Designing a minibinder against TsaE

The target is tRNA threonylcarbamoyladenosine biosynthesis protein TsaE from Actinomycetota.

Target sequence: MKTSVTSVEQMQQLGEKIGKILKPGDVVVLTGELAAGKTVLTQGIASAFGIENVTSPTFVISRIHKGVPNFIHIDAYRLLDSGVNSFTDLDFESYLPNSIFVIEWGADFVSTLTDQYLDIKISQGDNENSRNIEINGVGQRWADFKL

Starting binder sequence: SREERREERLEQLEGFAESLEEQLEDIEEELREVLENEGGEGYEERVNYFEDMVATFELNIKIYKKLIKFLLNQ

All structures here, and all judgments of how a mutation affects binding, are computed rather than measured.

1. What does Phe16Gln/Thr56Trp/Leu59Trp/Asn60Leu do to the starting design? Result: a predicted loss. The variant cannot be placed reliably, so only its former contacts offer clues. In binder helix 1, Phe16 rests on target Phe59. In helix 2, Leu59 touches target Ile64 and Phe92, while Thr56 and Asn60 hydrogen-bond to the backbone along target Ile61 to Ile64. Bulky tryptophans may crowd this close fit, and a leucine side chain cannot hydrogen-bond.

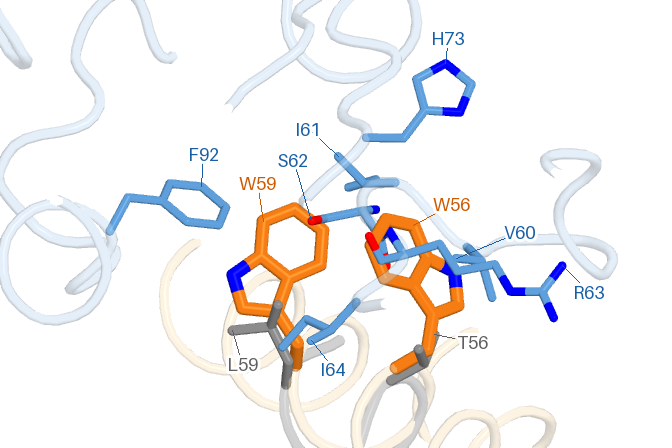
Thr56Trp/Leu59Trp overlaid on the earlier pose near target Arg63, Ile64 and Phe92, with old side chains gray, new ones orange and target residues blue. Dashes in these pictures mark polar contacts in a single prediction; some don't hold up in repeat predictions, and the text doesn't count them.

2. How does the starting design fare with Arg9Val/Glu51Arg/Phe57Pro/Lys62His? Result: the set is predicted to be harmful, and no dependable complex emerges. Originally, binder Phe57 lies against target Pro57 and Val60, and binder Lys62 forms a salt bridge with target Asp91. Proline may distort helix 2, although its effect is not isolated.

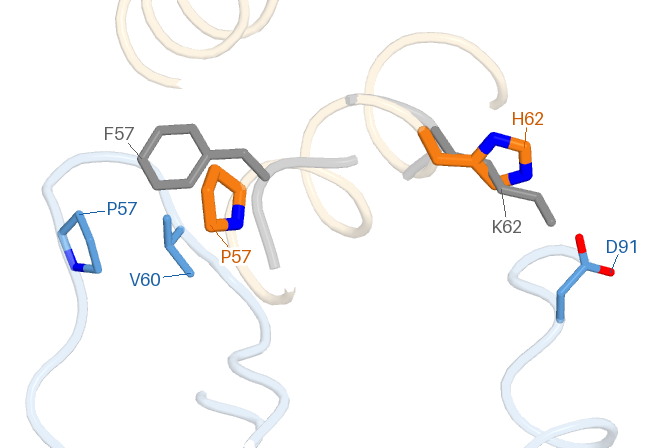
Lys62His/Phe57Pro overlaid on the earlier pose near target Pro57, Val60 and Asp91.

3. What follows from Tyr49Trp/Tyr64Val/Lys66Arg, all in helix 2? Result: a predicted loss, with the binder's placement uncertain. In the starting design, Tyr64 hydrogen-bonds to the backbone of target Phe59 and nestles among target Phe59, Ile61 and Arg78. Valine has neither the reach nor the hydroxyl of tyrosine, which may contribute.

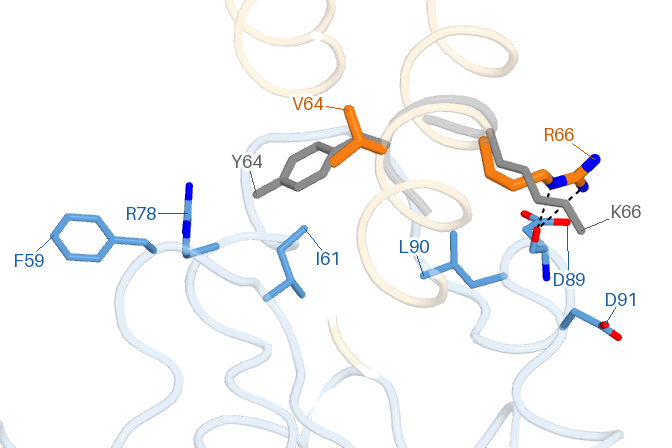
Lys66Arg/Tyr64Val with target Phe59, Ile61, Arg78 and Asp91.

4. What is the effect of Phe16Asn/Lys66Arg/Leu67Val? Result: it is predicted to be damaging, and the new contacts cannot be read reliably. Binder Phe16 normally covers target Phe59, and binder Leu67 meets target Leu79 and Val84. Smaller replacements could leave these nonpolar patches exposed.

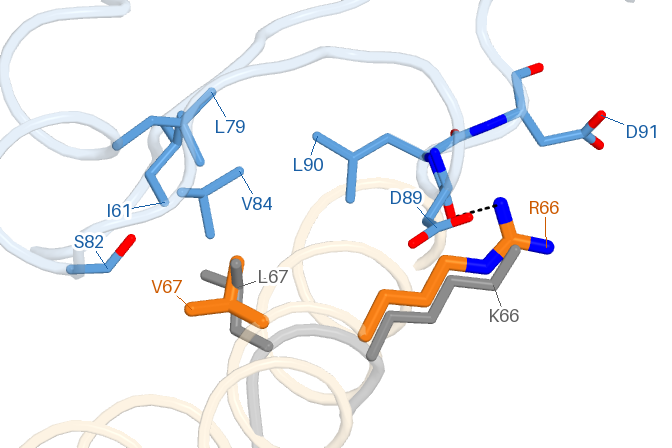
Lys66Arg/Leu67Val with target Leu79, Val84, Leu90 and Asp91.

5. How does Arg9Ser/Ser19Tyr/Asn60Met compare with the starting design? Result: a predicted loss, without a convincing bound arrangement. Binder Asn60 hydrogen-bonds to the backbone of target Ile61 and Ser62. Methionine lacks an amide group and probably cannot keep those bonds, though the helix 1 mutations may also matter.

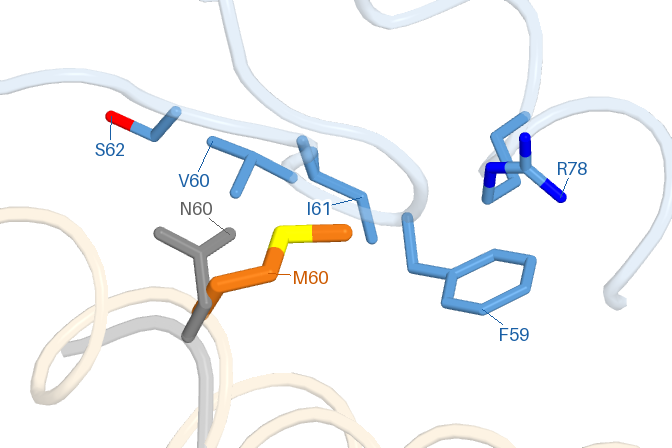
Asn60Met overlaid on the earlier pose near target Val60, Ile61 and Ser62.

6. What happens with Arg9Gln/Ile63Val/Ile68Leu/Phe70Asp? Result: the combination is predicted to be harmful, so the starting design remains the running best. How the variant docks is unclear. Binder Ile63 originally touches target Leu90, and binder Phe70 touches target Val84. Shortening the first and putting a charge on the second may cost hydrophobic contact.

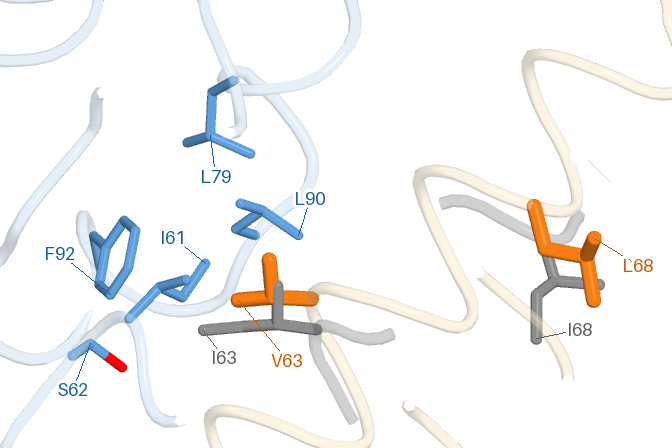
Ile63Val/Ile68Leu with target Ile61, Leu79 and Leu90.

7. What comes of Asp52Ser/Lys66His/Leu67Lys, along helix 2? Result: a large predicted gain, and this becomes the running best. Like the aspartate before it, binder Ser52 hydrogen-bonds to the backbone of target Lys66, and binder Asn48 now joins it. Binder His66 lies against target Val84 and Leu90, giving up lysine's polar links to target Asp89 and Asp91. Where leucine offered only nonpolar contact, binder Lys67 hydrogen-bonds to the backbone of target Arg78 and Leu79. It also forms a salt bridge with target Asp81, as does binder Arg9. These new links may outweigh the lost ones, including binder Lys62's bridge to target Asp91, but no single mutation can take the credit.

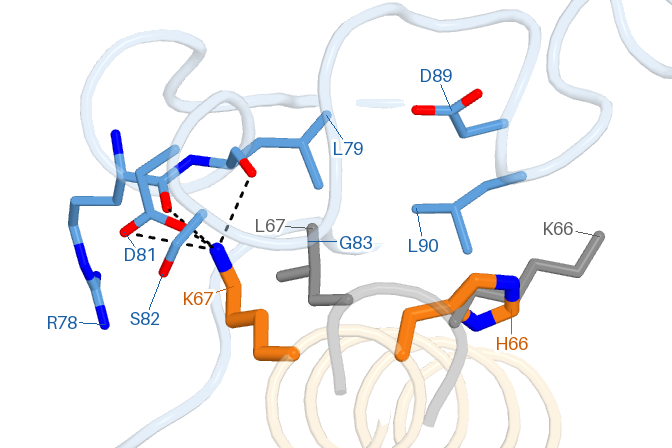
Leu67Lys/Lys66His with target Arg78, Leu79, Asp81 and Leu90.

8. How does the running best respond to Phe16Lys/Ile27His/Phe57Leu/Leu59Ile? Result: a large predicted loss, with no trustworthy model of the complex. The binder gives up the rings that meet target Pro57, Phe59 and Val60, which may loosen its hold on that loop. Isoleucine also changes the shape presented to target Ile64 and Phe92.

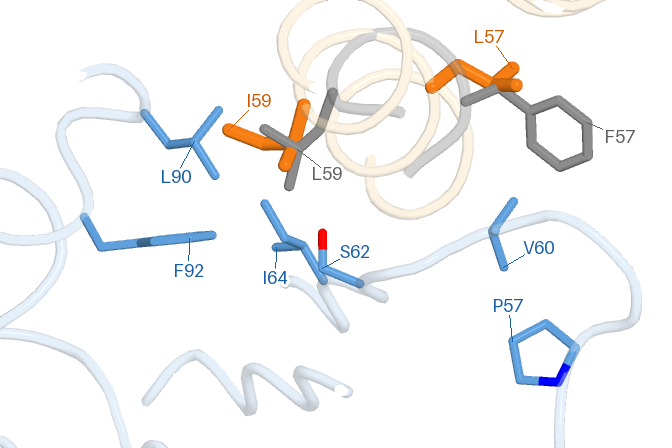
Leu59Ile/Phe57Leu with target Pro57, Val60, Ile64 and Phe92.

9. What does Ser19Val/Asn60Met/His66Arg/Phe70Ile do? Result: it is predicted to be very damaging, and the binding geometry is unresolved. As in round 5, methionine removes the amide facing the backbone of target Ile61 and Ser62. The fit of binder His66 against target Val84 and Leu90, and of binder Phe70 against target Ser82 and Gly83, may suffer too.

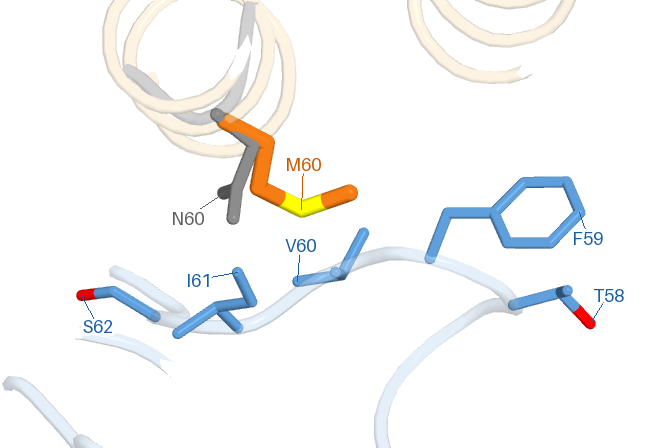
Asn60Met overlaid on the earlier pose beside target Phe59, Val60, Ile61 and Ser62.

10. What about Phe16Tyr/Leu59Met, one mutation in each helix? Result: the pair is predicted to be helpful and is carried forward. Binder Tyr16 keeps a ring on target Phe59. Binder Met59 retains leucine's contacts with target Ile64 and Phe92 and also reaches target Tyr95, suggesting that a longer, flexible chain suits this hydrophobic patch. Elsewhere, binder Lys62 and His66 gain hydrogen bonds to the backbone of target Leu90 and Ser82, respectively, while some packing on target Pro57, Phe59 and Val60 disappears. Either mutation could be responsible.

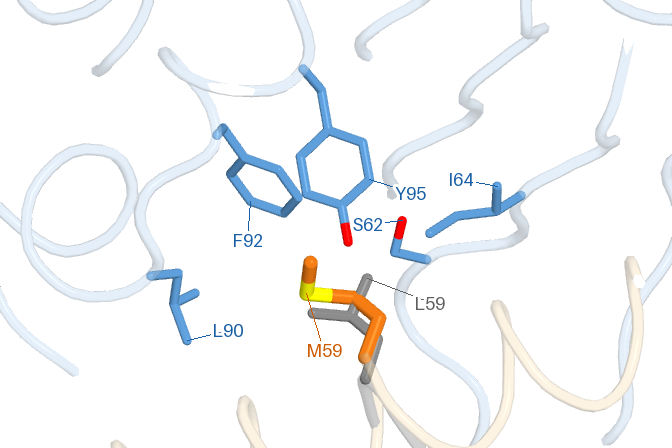
Leu59Met with target Ile64, Phe92 and Tyr95.

11. How does Arg9Lys/Ser52Thr/Tyr64Glu fare? Result: a large predicted loss, and the binder finds no clear seat. Glutamate puts a negative charge where binder Tyr64 lies against target Phe59 and Ile61, a plausible mismatch. The milder mutations could also disturb binder Arg9's salt bridge with target Asp81 and binder Ser52's bond to the backbone of target Lys66.

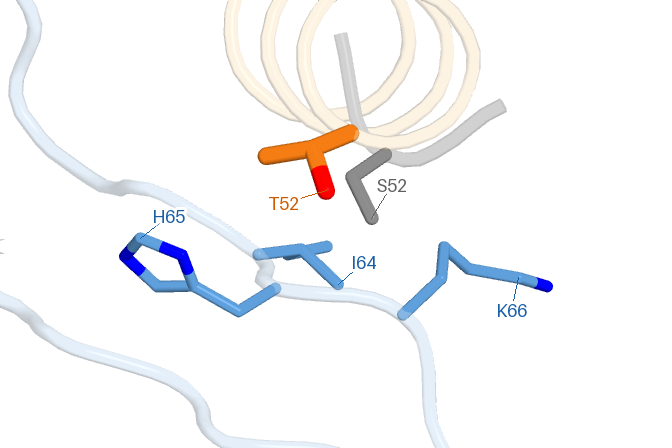
Ser52Thr with target Ile64, His65 and Lys66.

12. What is the effect of Lys62Met/Phe70Arg, in the later part of helix 2? Result: the pair is predicted to be strongly harmful. Binder Met62 still touches target Leu90 but loses lysine's hydrogen bond to its backbone. Binder Arg70 leaves phenylalanine's place on target Asp81, Ser82 and Gly83, hydrogen-bonding to the backbone of target Asn85 and forming a salt bridge with target Asp89. Meanwhile, binder His66 loses its bonds to target Ser82 and Ser86. The new polar contacts apparently fail to repay what is lost.

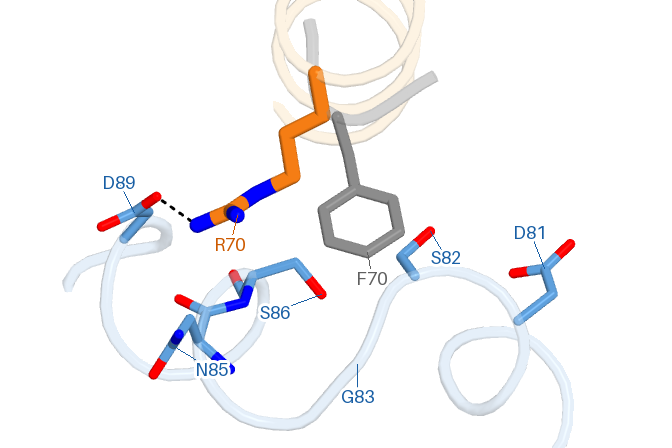
Phe70Arg with target Ser82, Gly83, Asn85 and Asp89.

13. What happens with Ser52Asp/Ala55Trp/Phe70Lys? Result: a large predicted loss, with a complex too uncertain to interpret. Binder Ala55 sits against target Ile64 and Lys66, where tryptophan may not fit, and the binder's ring on target Ser82 and Gly83 is removed again. Aspartate at binder position 52 restores the starting residue, and its share is unknown.

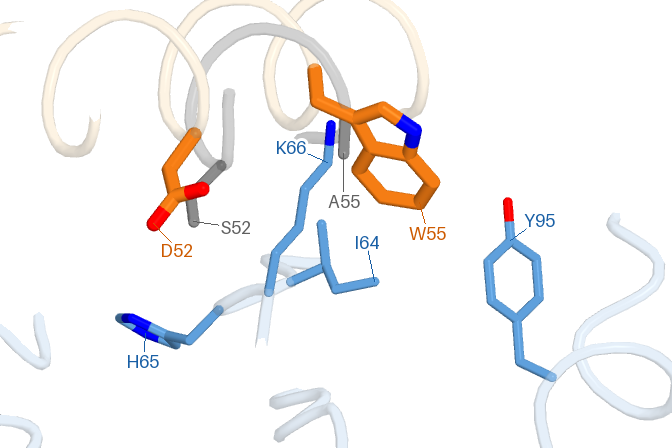
Ala55Trp/Ser52Asp with target Ile64, His65, Lys66 and Tyr95.

14. What follows from Glu18Ala/Ser19Glu/Gln23Met/Lys67Met? Result: the set is predicted to be advantageous and becomes the running best. In helix 1, binder Ser19 and Gln23 only graze target Phe59, whereas Glu19 rests against it and Met23 meets target Pro57. Binder position 18 makes no lasting contact either way. In helix 2, Met67 trades lysine's polar links to target Arg78, Asp81 and Ser82 for packing against target Arg78 and Leu79. That salt bridge thus appears dispensable here, and fuller coverage by helix 1 may contribute, though the effects cannot be separated.

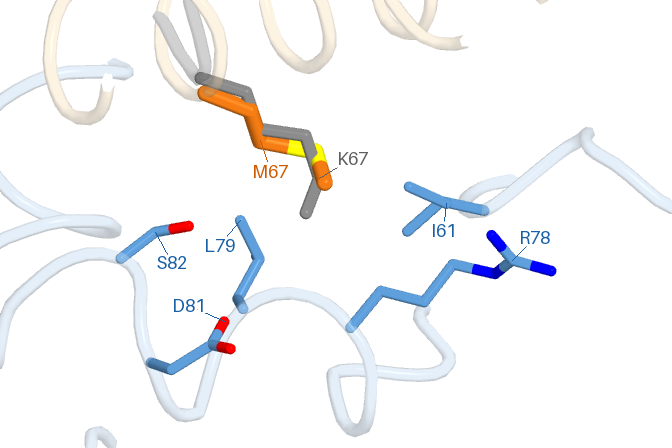
Lys67Met with target Arg78, Leu79, Asp81 and Ser82.

15. How does Arg9Lys/Met59Leu/Phe70Val compare with the running best? Result: a predicted loss. Binder Leu59 touches target Ser62, Ile64 and Phe92 but no longer reaches Tyr95, consistent with round 10. Binder Val70 meets target Gly83 and Val84 instead of Ser82 and Gly83, and binder position 9 loses its faint contact with target Asp81. Binder His66 again loses its bonds to target Ser82 and Ser86, which may matter more than binder Lys62 regaining its salt bridge with target Asp91.

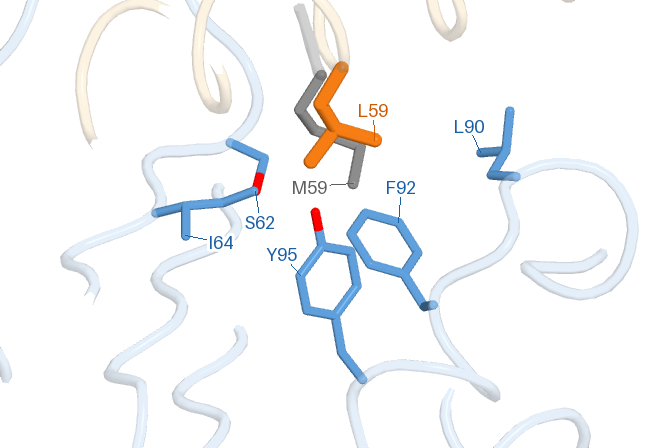
Met59Leu with target Ser62, Ile64, Phe92 and Tyr95.

16. What comes of Glu19Lys/Asn60Val/Phe70Gly? Result: it is predicted to be severely damaging, and no reliable bound structure appears. Valine cannot reproduce binder Asn60's side-chain hydrogen bonding, and glycine removes the ring on target Ser82 and Gly83 while possibly loosening helix 2. The charge reversal beside target Phe59 may also contribute.

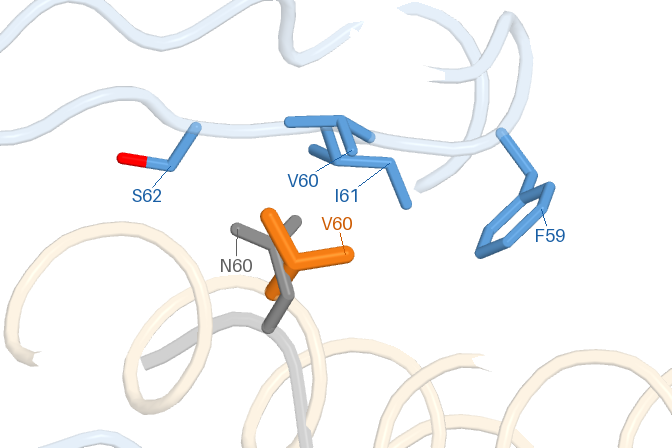
Asn60Val overlaid on the earlier pose near target Val60, Ile61 and Ser62.

The best design overall comes from round 14 and is a large predicted gain over the start, with a confidently modelled interface. It carries Phe16Tyr/Glu18Ala/Ser19Glu/Gln23Met/Asp52Ser/Leu59Met/Lys66His/Leu67Met.

Final binder sequence: SREERREERLEQLEGYAAELEEMLEDIEEELREVLENEGGEGYEERVNYFESMVATFEMNIKIYKHMIKFLLNQ

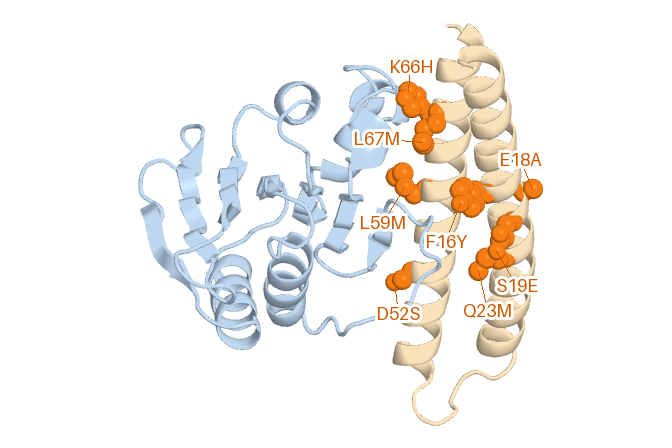
The whole final complex, with the target pale blue, the binder pale orange and side chains that differ from the start as orange spheres.

What does TsaE want from a binder? Every round changes several residues, so preferences at single positions are inferences. The predictions favor a helix that hydrogen-bonds to the target backbone between Phe59 and Lys66, using binder Asn48, Ser52, Thr56, Asn60 and Tyr64. Beside these, they favor a small residue at binder position 55, methionine at 59 for target Ile64, Phe92 and Tyr95, and isoleucine at 63 for target Ile61 and Leu90.

Toward the end of that helix, the favored design has binder His66 bonding to target Ser82 and Ser86, and binder Phe70 lying on target Ser82 and Gly83. A long, unbranched chain at binder position 67, lysine or methionine, appears to suit target Arg78 and Leu79. From helix 1, an aromatic ring at position 16, supported by Glu19, Leu20 and Met23, covers target Phe59 and Pro57.

The predictions argue against replacing binder Asn60, Tyr64 or Phe70, since every variant that does so is a predicted loss. They also suggest avoiding proline within helix 2, tryptophan close to the target strand, and salt bridges gained at the expense of binder His66's hydrogen bonds.